Scientist: The target is a CENP-V/GFA domain-containing protein from Alphaproteobacteria, possibly a single domain of it. The binder is a nanobody, and both chains are numbered sequentially.
Target sequence: MSEDKKIKAGSCLCGAVKFEVAGPLREIIMCHCTMCQKSSGHHFAATAANTTDLHVSDSGSLKWFKSSEYAERGFCSSCGSSLFWRMHGRDTTSILMGSFDEDIKLPVSSHVFMGERKSYYTPDASIIGHDTYPKGS
Starting binder sequence: EVQLQESGGGLVQAGGSLRLSCAASGRSISDYAMGWFRQAPGKEREFVAEILSKNGRTYYADSVKGRFTISRDNAKNTVYLQMNSLKPEDTAVYYCAAIDEYFGEKYYWGQGTQVTVSS

Structure prediction before any mutation:
Amino acid sequence: MSEDKKIKAGSCLCGAVKFEVAGPLREIIMCHCTMCQKSSGHHFAATAANTTDLHVSDSGSLKWFKSSEYAERGFCSSCGSSLFWRMHGRDTTSILMGSFDEDIKLPVSSHVFMGERKSYYTPDASIIGHDTYPKGS
Amino acid sequence: EVQLQESGGGLVQAGGSLRLSCAASGRSISDYAMGWFRQAPGKEREFVAEILSKNGRTYYADSVKGRFTISRDNAKNTVYLQMNSLKPEDTAVYYCAAIDEYFGEKYYWGQGTQVTVSS
């Protein structure tokens, strides 16, 4: 039995959008770009699943904002929670880590768009491992 | 900034083949997903093909699957689109794009190269 075979469940804040994912999850990407900042209020932490492995149930609350010509950001229209990201033509959907019900044990593989990061915060490399980004350096 | 220049377009008869090239400068294409898009007169620009930087995975529009092949040569900083079994409906200006592979949604576009497929 593999951890990748276990069903992992999540939801928006109000519970109107629920999802289950089976199958492998990509390691976590931390994205500091301006779009991720505005859509989340801080920055993104997201995994990704094959879209066919992601099963969403909602009563019409899941909406997709077309954030650019080829990409959409999924959110709950009832409570505003950001949940998903997808790009046209790809067969994967990204899932924001905060939307899972359980603590998902996945490593962070990288931080992207660090040049767009705002100065009010510094990423804590000690959470990823002390040998990659020392605290207080 | 990455700058992109397409070449290899032209006039070709239906059933023929062309190979488009997209030369990049300013930045390495190894940092980007690379894609091809096309725009026919009076229509919106549409996705054709994409190749990811990390794992080399490719994606194609349904209308070109099995006929077109995207590839990249990071050492030459160049992306290619091999177009086989061309049809008149493939007539368009073809654009190369460097694409943020994750979430940033920033696109860097070339100037375009005309492909015309005659019956």
């Amino acid at each position: 039995m593999s951890e990748d075979k276990k069903i992992k469940a999540g939801s928006c804040l109000c519970g109107a959008v629920k999802f289950e994912v089976a199958g492998p999850l990509r390691e976590i990407i931390m994205c500091h770009c301006t779009m991720c900042q505005k859509s989340s209020g801080h920055h993104f932490a997201a995994t990704a699943a094959n879209t066919t492995d992601l099963h969403v149930s909602d009563s019409g609350s899941l909406k997709w904002f077309k954030s650019s010509e080829y990409a959409e950001r999924g959110f709950c229209s009832s409570c505003g929670s950001s949940l998903f990201w997808r790009m046209h033509g790809r067969d994967t959907t990204s899932i924001l880590m905060g939307s899972f019900d359980e603590d998902i044990k996945l490593p962070v593989s990288s931080h992207v768009f660090m040049g767009e990061r705002k100065s009010y915060y510094t990423p804590d490399a000690s959470i990823i491992g002390h040998d990659t980004y020392p605290k207080g350096s | 900034e990455v700058q992109l220049q397409e070449s290899g377009g032209g006039l070709v008869q239906a059933g023929g083949s062309l190979r488009l090239s997209c030369a990049a400068s300013g930045r390495s294409i190894s940092d980007y997903a690379m894609g091809w898009f096309r725009q026919a007169p009076g229509k919106e620009r549409e996705f054709v093909a994409e190749i990811l930087s990390k794992n080399g995975r490719t994606y194609y529009a349904d209308s070109v699957k099995g006929r077109f092949t995207i590839s990249r040569d990071n050492a030459k900083n160049t992306v290619y689109l091999q177009m086989n079994s061309l049809k008149p409906e493939d007539t368009a200006v073809y654009y190369c794009a460097a694409i943020d592979e994750y979430f940033g949604e920033k696109y860097y576009w070339g100037q375009g190269t005309q492909v015309t497929v005659s019956s």
What does the site look like?

Colleague: It is a mixed patch. Target residues I29, C31, F44, A46 and W85 give it a greasy core, S67, S68 and S94 add polar groups, and R73, R90 and D91 bring charge. Target Y70 lies under the binder's framework residues F37 and W109. In CDR2, binder E50 and R57 form salt bridges with target R90 and D91. In CDR3, F103 fills the greasy core and E105 pairs with R73. Nothing here was measured: the structures and every effect on binding are computed.

Scientist: Tell me whether E101T+Y107F affects how the binder binds the target.

Colleague: Both residues are in CDR3. E101 makes a hydrogen bond to target R90 through its backbone, and Y107 packs against target Y70. The substitutions do seem to matter: predicted binding weakens, and the starting design remains the incumbent. Neither new side chain settles into a reliable position. F107 lacks tyrosine's hydroxyl, which may hurt, but the pair can't be separated here.

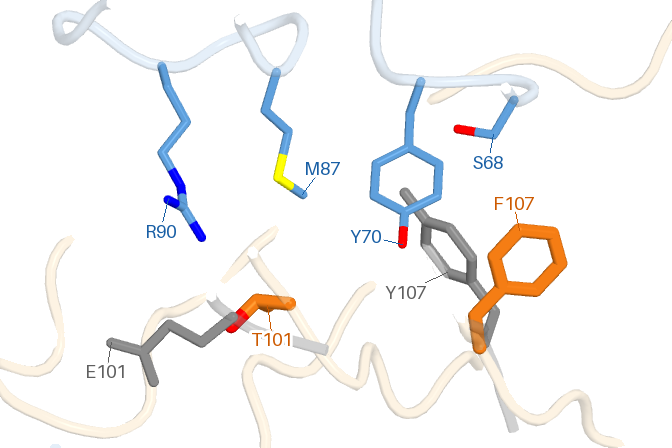
Close-up of E101T+Y107F, with old side chains gray, new ones orange and target residues S68, Y70, M87 and R90 blue. Only one of the repeated predictions is pictured each time, with dashes for its possible hydrogen bonds; the text counts only contacts that most of the models share.

Scientist: I only have budget for variants that improve binding. Does G104L qualify?

Colleague: G104, also in CDR3, makes only light contact with target C33, M35 and F113. It doesn't qualify; predicted binding goes down, and the incumbent stays. L104 has no dependable placement. My inference is that a bulky side chain with no polar group suits this spot poorly.

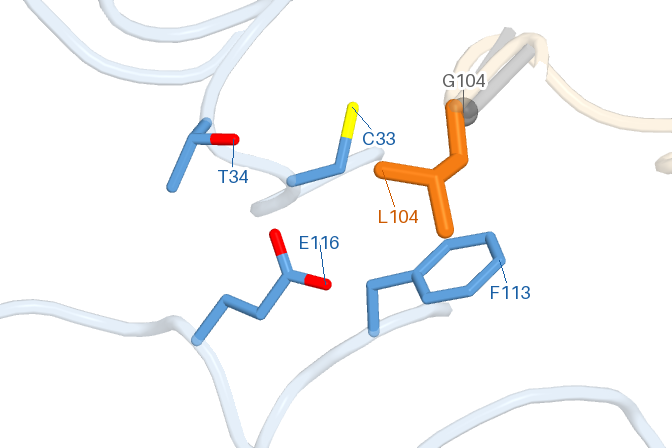
Close-up of G104L, with target residues C33, T34, F113 and E116.

Scientist: Explain how K54S changes binding to the target.

Colleague: K54 is in CDR2 and has no steady contact with the target. The substitution is predicted to boost binding, so K54S becomes the incumbent. S54 itself only grazes target S137. Elsewhere, binder Y32 and Y102 now pack on target Y133, and Y102 also reaches P134. Those neighbors may account for the gain; the contacts at position 54 don't.

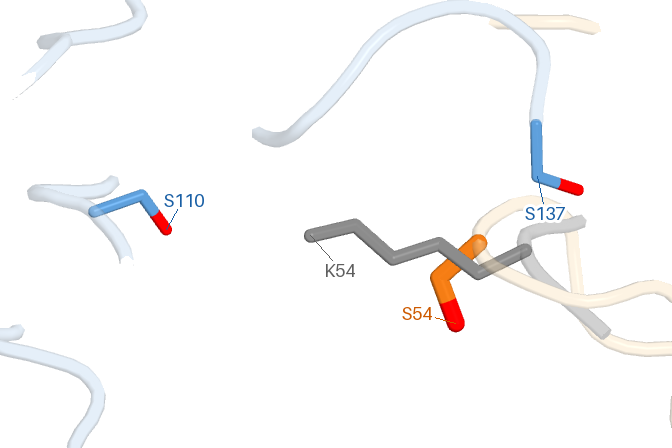
Close-up of K54S, with target residues S110 and S137.

Scientist: For my report I need a short answer: what is the expected effect of S53T on binding?

Colleague: S53, next door in CDR2, lightly touches target P134, G136 and S137. The substitution is expected to have no real effect, and the incumbent stands. T53 loses those light touches without visible cost, so they probably contribute little.

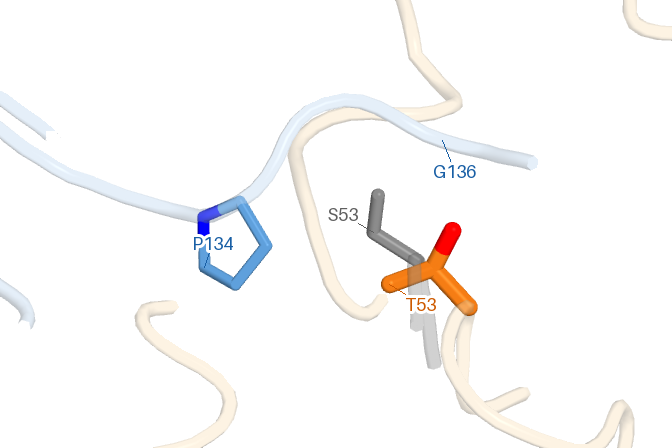
Close-up of S53T, with target residues P134 and G136.

Scientist: Is the interaction with the target likely to be reinforced by G104Y?

Colleague: This is the same glycine, still lightly touching C33, M35 and F113. No, the interaction is predicted to stay about as it is, and the incumbent is kept. Yet Y104 packs on those three residues and on target E116, with a hydrogen bond to E116, while binder Y107 gains one to the backbone of target Y70. The contacts don't explain why so much new contact brings no gain.

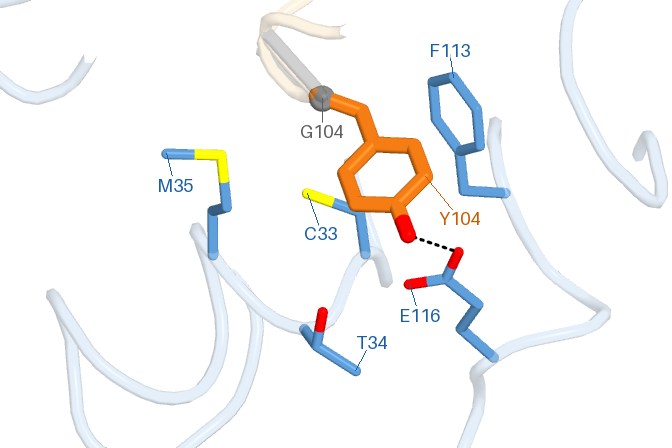
Close-up of G104Y, with target residues C33, T34, M35, F113 and E116.

Scientist: Tell me whether E101N affects how the binder binds the target.

Colleague: E101 still offers its backbone hydrogen bond to target R90. The substitution seems to matter a great deal: predicted binding weakens sharply, and the incumbent is unchanged. N101 finds no trustworthy position. Asparagine is shorter than glutamate and uncharged, and either difference could contribute.

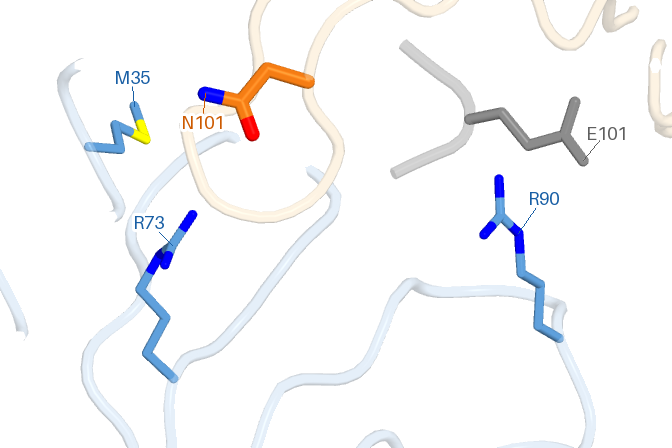
Close-up of E101N, laid onto the earlier design's pose, with target residues M35, R73 and R90.

Scientist: With budget only for improvements, does E105D qualify?

Colleague: E105 is a busy CDR3 residue. It forms a salt bridge with target R73, hydrogen bonds with S67, S68 and W85, and packs on M35, S67, S68 and A71. E105D doesn't qualify; predicted binding goes down, and the incumbent holds. D105 keeps only packing on M35 and S68. The charge is the same, so the shorter side chain probably falls short of its partners.

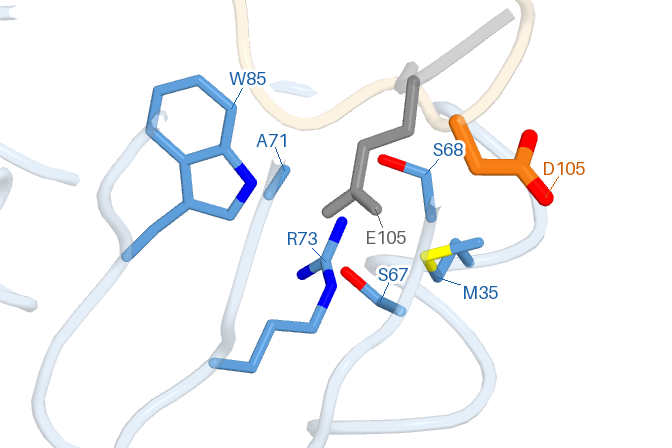
Close-up of E105D, with target residues M35, S67, S68, A71, R73 and W85.

Scientist: How does G104S change binding?

Colleague: The glycine's contacts with C33, M35 and F113 are still slight. Serine is predicted to boost binding, and K54S+G104S is now the incumbent. S104 packs on target C33 and F113, and binder K106 also packs on F113. A small, polar side chain seems to add contact here without crowding.

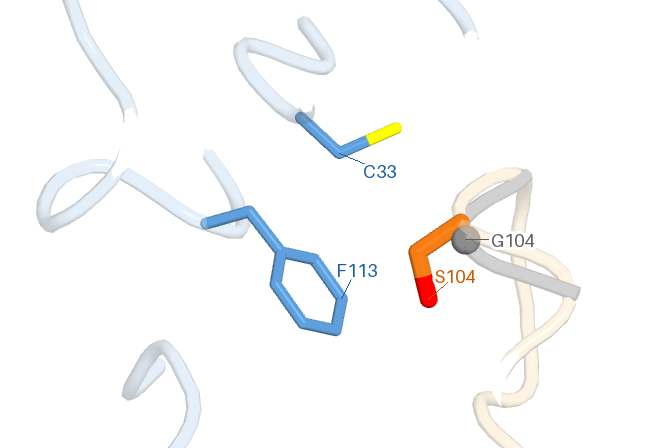
Close-up of G104S, with target residues C33 and F113.

Scientist: A short answer for the report, please: what is the expected effect of D100K+E105G?

Colleague: D100, in CDR3, packs on target F113, and E105 has the R73 salt bridge and hydrogen bonds described earlier. The pair is expected to diminish binding severely, and the incumbent remains. Neither new residue is placed reliably. Glycine has no side chain to replace glutamate's contacts, which probably hurts, but the share due to D100K is unknown.

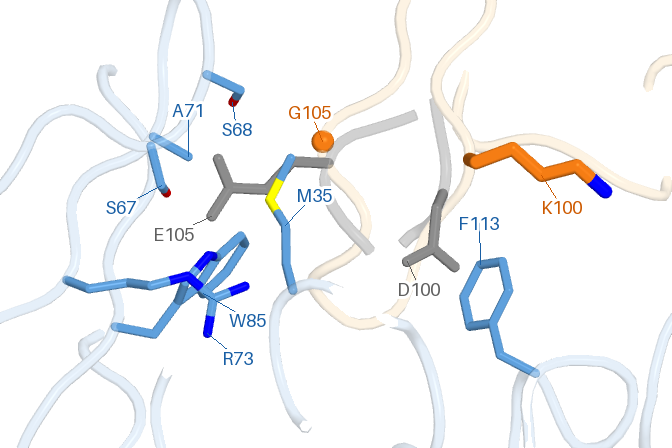
Close-up of D100K+E105G, with target residues M35, S67, S68, A71, R73, W85 and F113.

Scientist: Is the interaction likely to be reinforced by E101F?

Colleague: E101 is again the residue whose backbone bonds to target R90. No, the interaction is likely undermined, with a large predicted loss, and the incumbent stays. F101 has no settled position. Phenylalanine swaps a charged side chain for a greasy one, a plausible handicap beside an arginine.

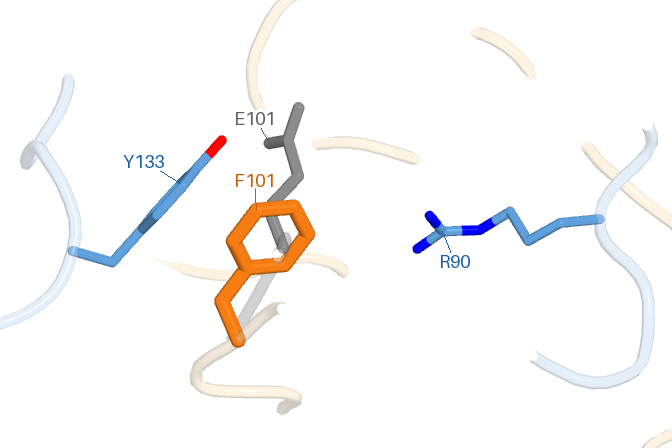
Close-up of E101F, with target residues R90 and Y133.

Scientist: Does L52Q affect how the binder binds the target?

Colleague: L52 is in CDR2 and only brushes target R90. The substitution seems to matter: predicted binding weakens greatly, and the incumbent is retained. Q52 actually packs on R90, and binder Y32 gains a hydrogen bond to target Y133. However, E101 loses its backbone bond to R90, which may be part of the cost.

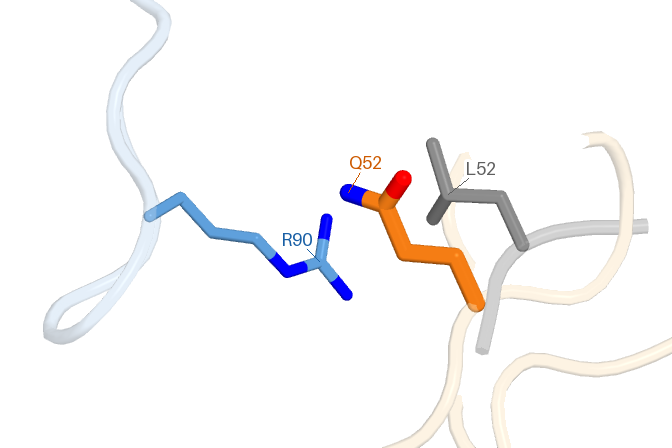
Close-up of L52Q, with target residue R90.

Scientist: Would L52D+E105Y earn a place in a budget reserved for improvements?

Colleague: L52 has its light touch on R90, and E105 its salt bridge with R73 and its hydrogen bonds. The pair doesn't qualify; predicted binding drops steeply, and the incumbent is untouched. Neither new side chain is placed with confidence. Tyrosine carries no negative charge to pair with R73, a likely problem, though the two effects can't be divided.

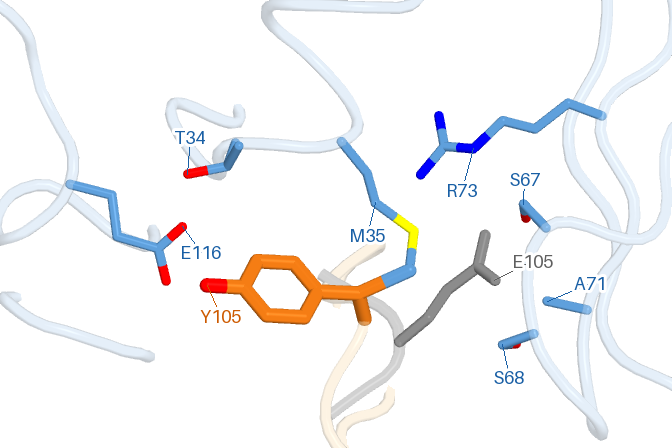
Close-up of the E105Y part of L52D+E105Y, with target residues T34, M35, S67, S68, A71, R73 and E116.

Scientist: Explain briefly how Y102I changes binding.

Colleague: Y102, in CDR3, packs on target I29 and V112. Isoleucine is predicted to boost binding, so Y102I joins K54S+G104S in the incumbent. I102 packs on I29, W85 and Y133, and E101 now packs on Y133 too, although K106 loses its packing on F113. A compact greasy side chain probably suits these largely greasy neighbors.

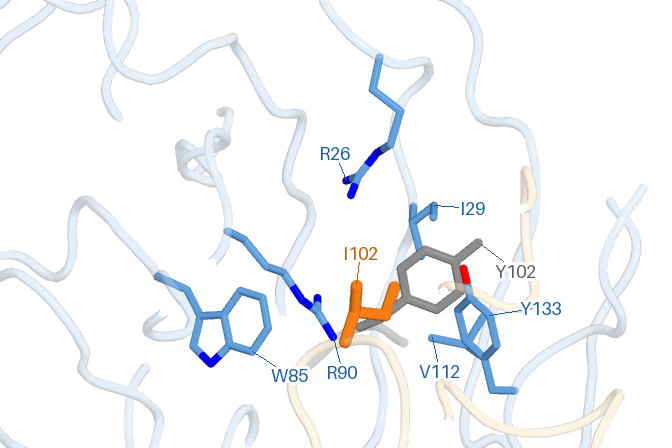
Close-up of Y102I, with target residues R26, I29, W85, R90, V112 and Y133.

Scientist: And the expected effect of E101D, in short?

Colleague: E101 now packs on target Y133 as well as making its backbone bond to R90. The substitution is expected to diminish binding strongly, and the incumbent stays. D101 has no steady contact with the target. I102 loses I29, and Y107 loses its packing and hydrogen bond with S68; a new salt bridge from binder E44 to target K66 doesn't make up for this. Since the charge is kept, glutamate's extra length probably matters.

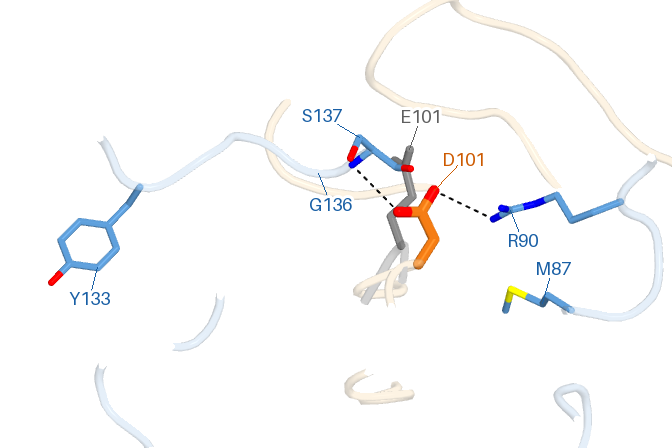
Close-up of E101D, with target residues M87, R90, Y133, G136 and S137.

Scientist: Is the interaction likely to be reinforced by F103Y+K106R?

Colleague: Both are in CDR3. F103 packs on I29, C31, C36, F44, A46, W85 and S94 and bonds to R73 through its backbone; K106 forms a salt bridge with target E116. Yes, the interaction is predicted to be reinforced, and the pair enters the incumbent. Y103 keeps the backbone bond and all that packing except I29, and adds hydrogen bonds to R26 and S94. R106 keeps the salt bridge. Tyrosine's added hydroxyl is a likely contributor, but the pair wasn't split.

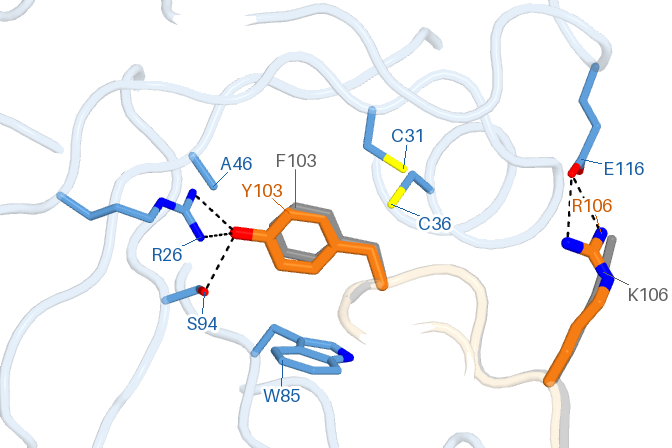
Close-up of F103Y+K106R, with target residues R26, C31, C36, A46, W85, S94 and E116.

Scientist: Where does that leave the best design?

Colleague: It carries K54S, Y102I, F103Y, G104S and K106R, and is predicted to bind far better than the start.
Final binder sequence: EVQLQESGGGLVQAGGSLRLSCAASGRSISDYAMGWFRQAPGKEREFVAEILSSNGRTYYADSVKGRFTISRDNAKNTVYLQMNSLKPEDTAVYYCAAIDEIYSERYYWGQGTQVTVSS

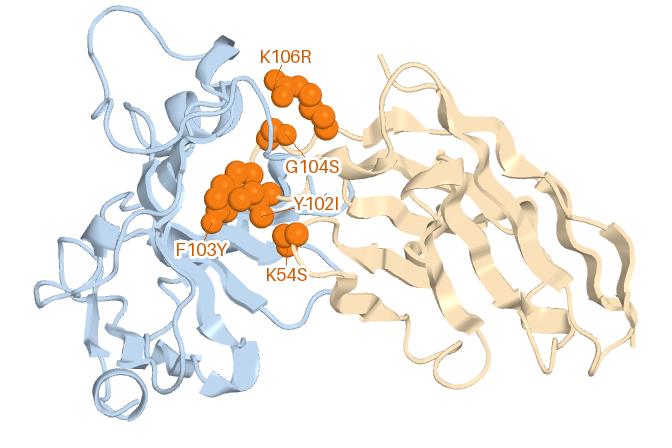
The whole final complex, with the target pale blue, the binder pale orange and the side chains that differ from the start as orange spheres.

Scientist: So what does this target want from a binder?

Colleague: The predictions favor a CDR3 that carries most of the interface. Position 103 wants a large aromatic for the greasy core, and tyrosine looks promising, though it was tried only alongside K106R. Position 102 favors compact and greasy. Position 104 favors small and polar: serine helps, tyrosine is neutral and leucine hurts. Position 105 wants glutamate, facing R73 and the serines; aspartate alone weakens binding, and glycine and tyrosine fail in pairs. Position 101 also wants glutamate: asparagine, phenylalanine and aspartate each cost a lot, and the contacts only partly show why. A positive charge at 106 can pair with E116.

In CDR2, avoid glutamine at L52; aspartate there is doubtful, having been tried only in a pair. Serine suits position 54, while 53 tolerates threonine. E50, R57 and Y59 meet R90 and its neighbors, and F37 and W109 cover Y70, but none of these was varied, so keeping them is the cautious choice. Extra contact alone is a poor guide, as G104Y and L52Q show.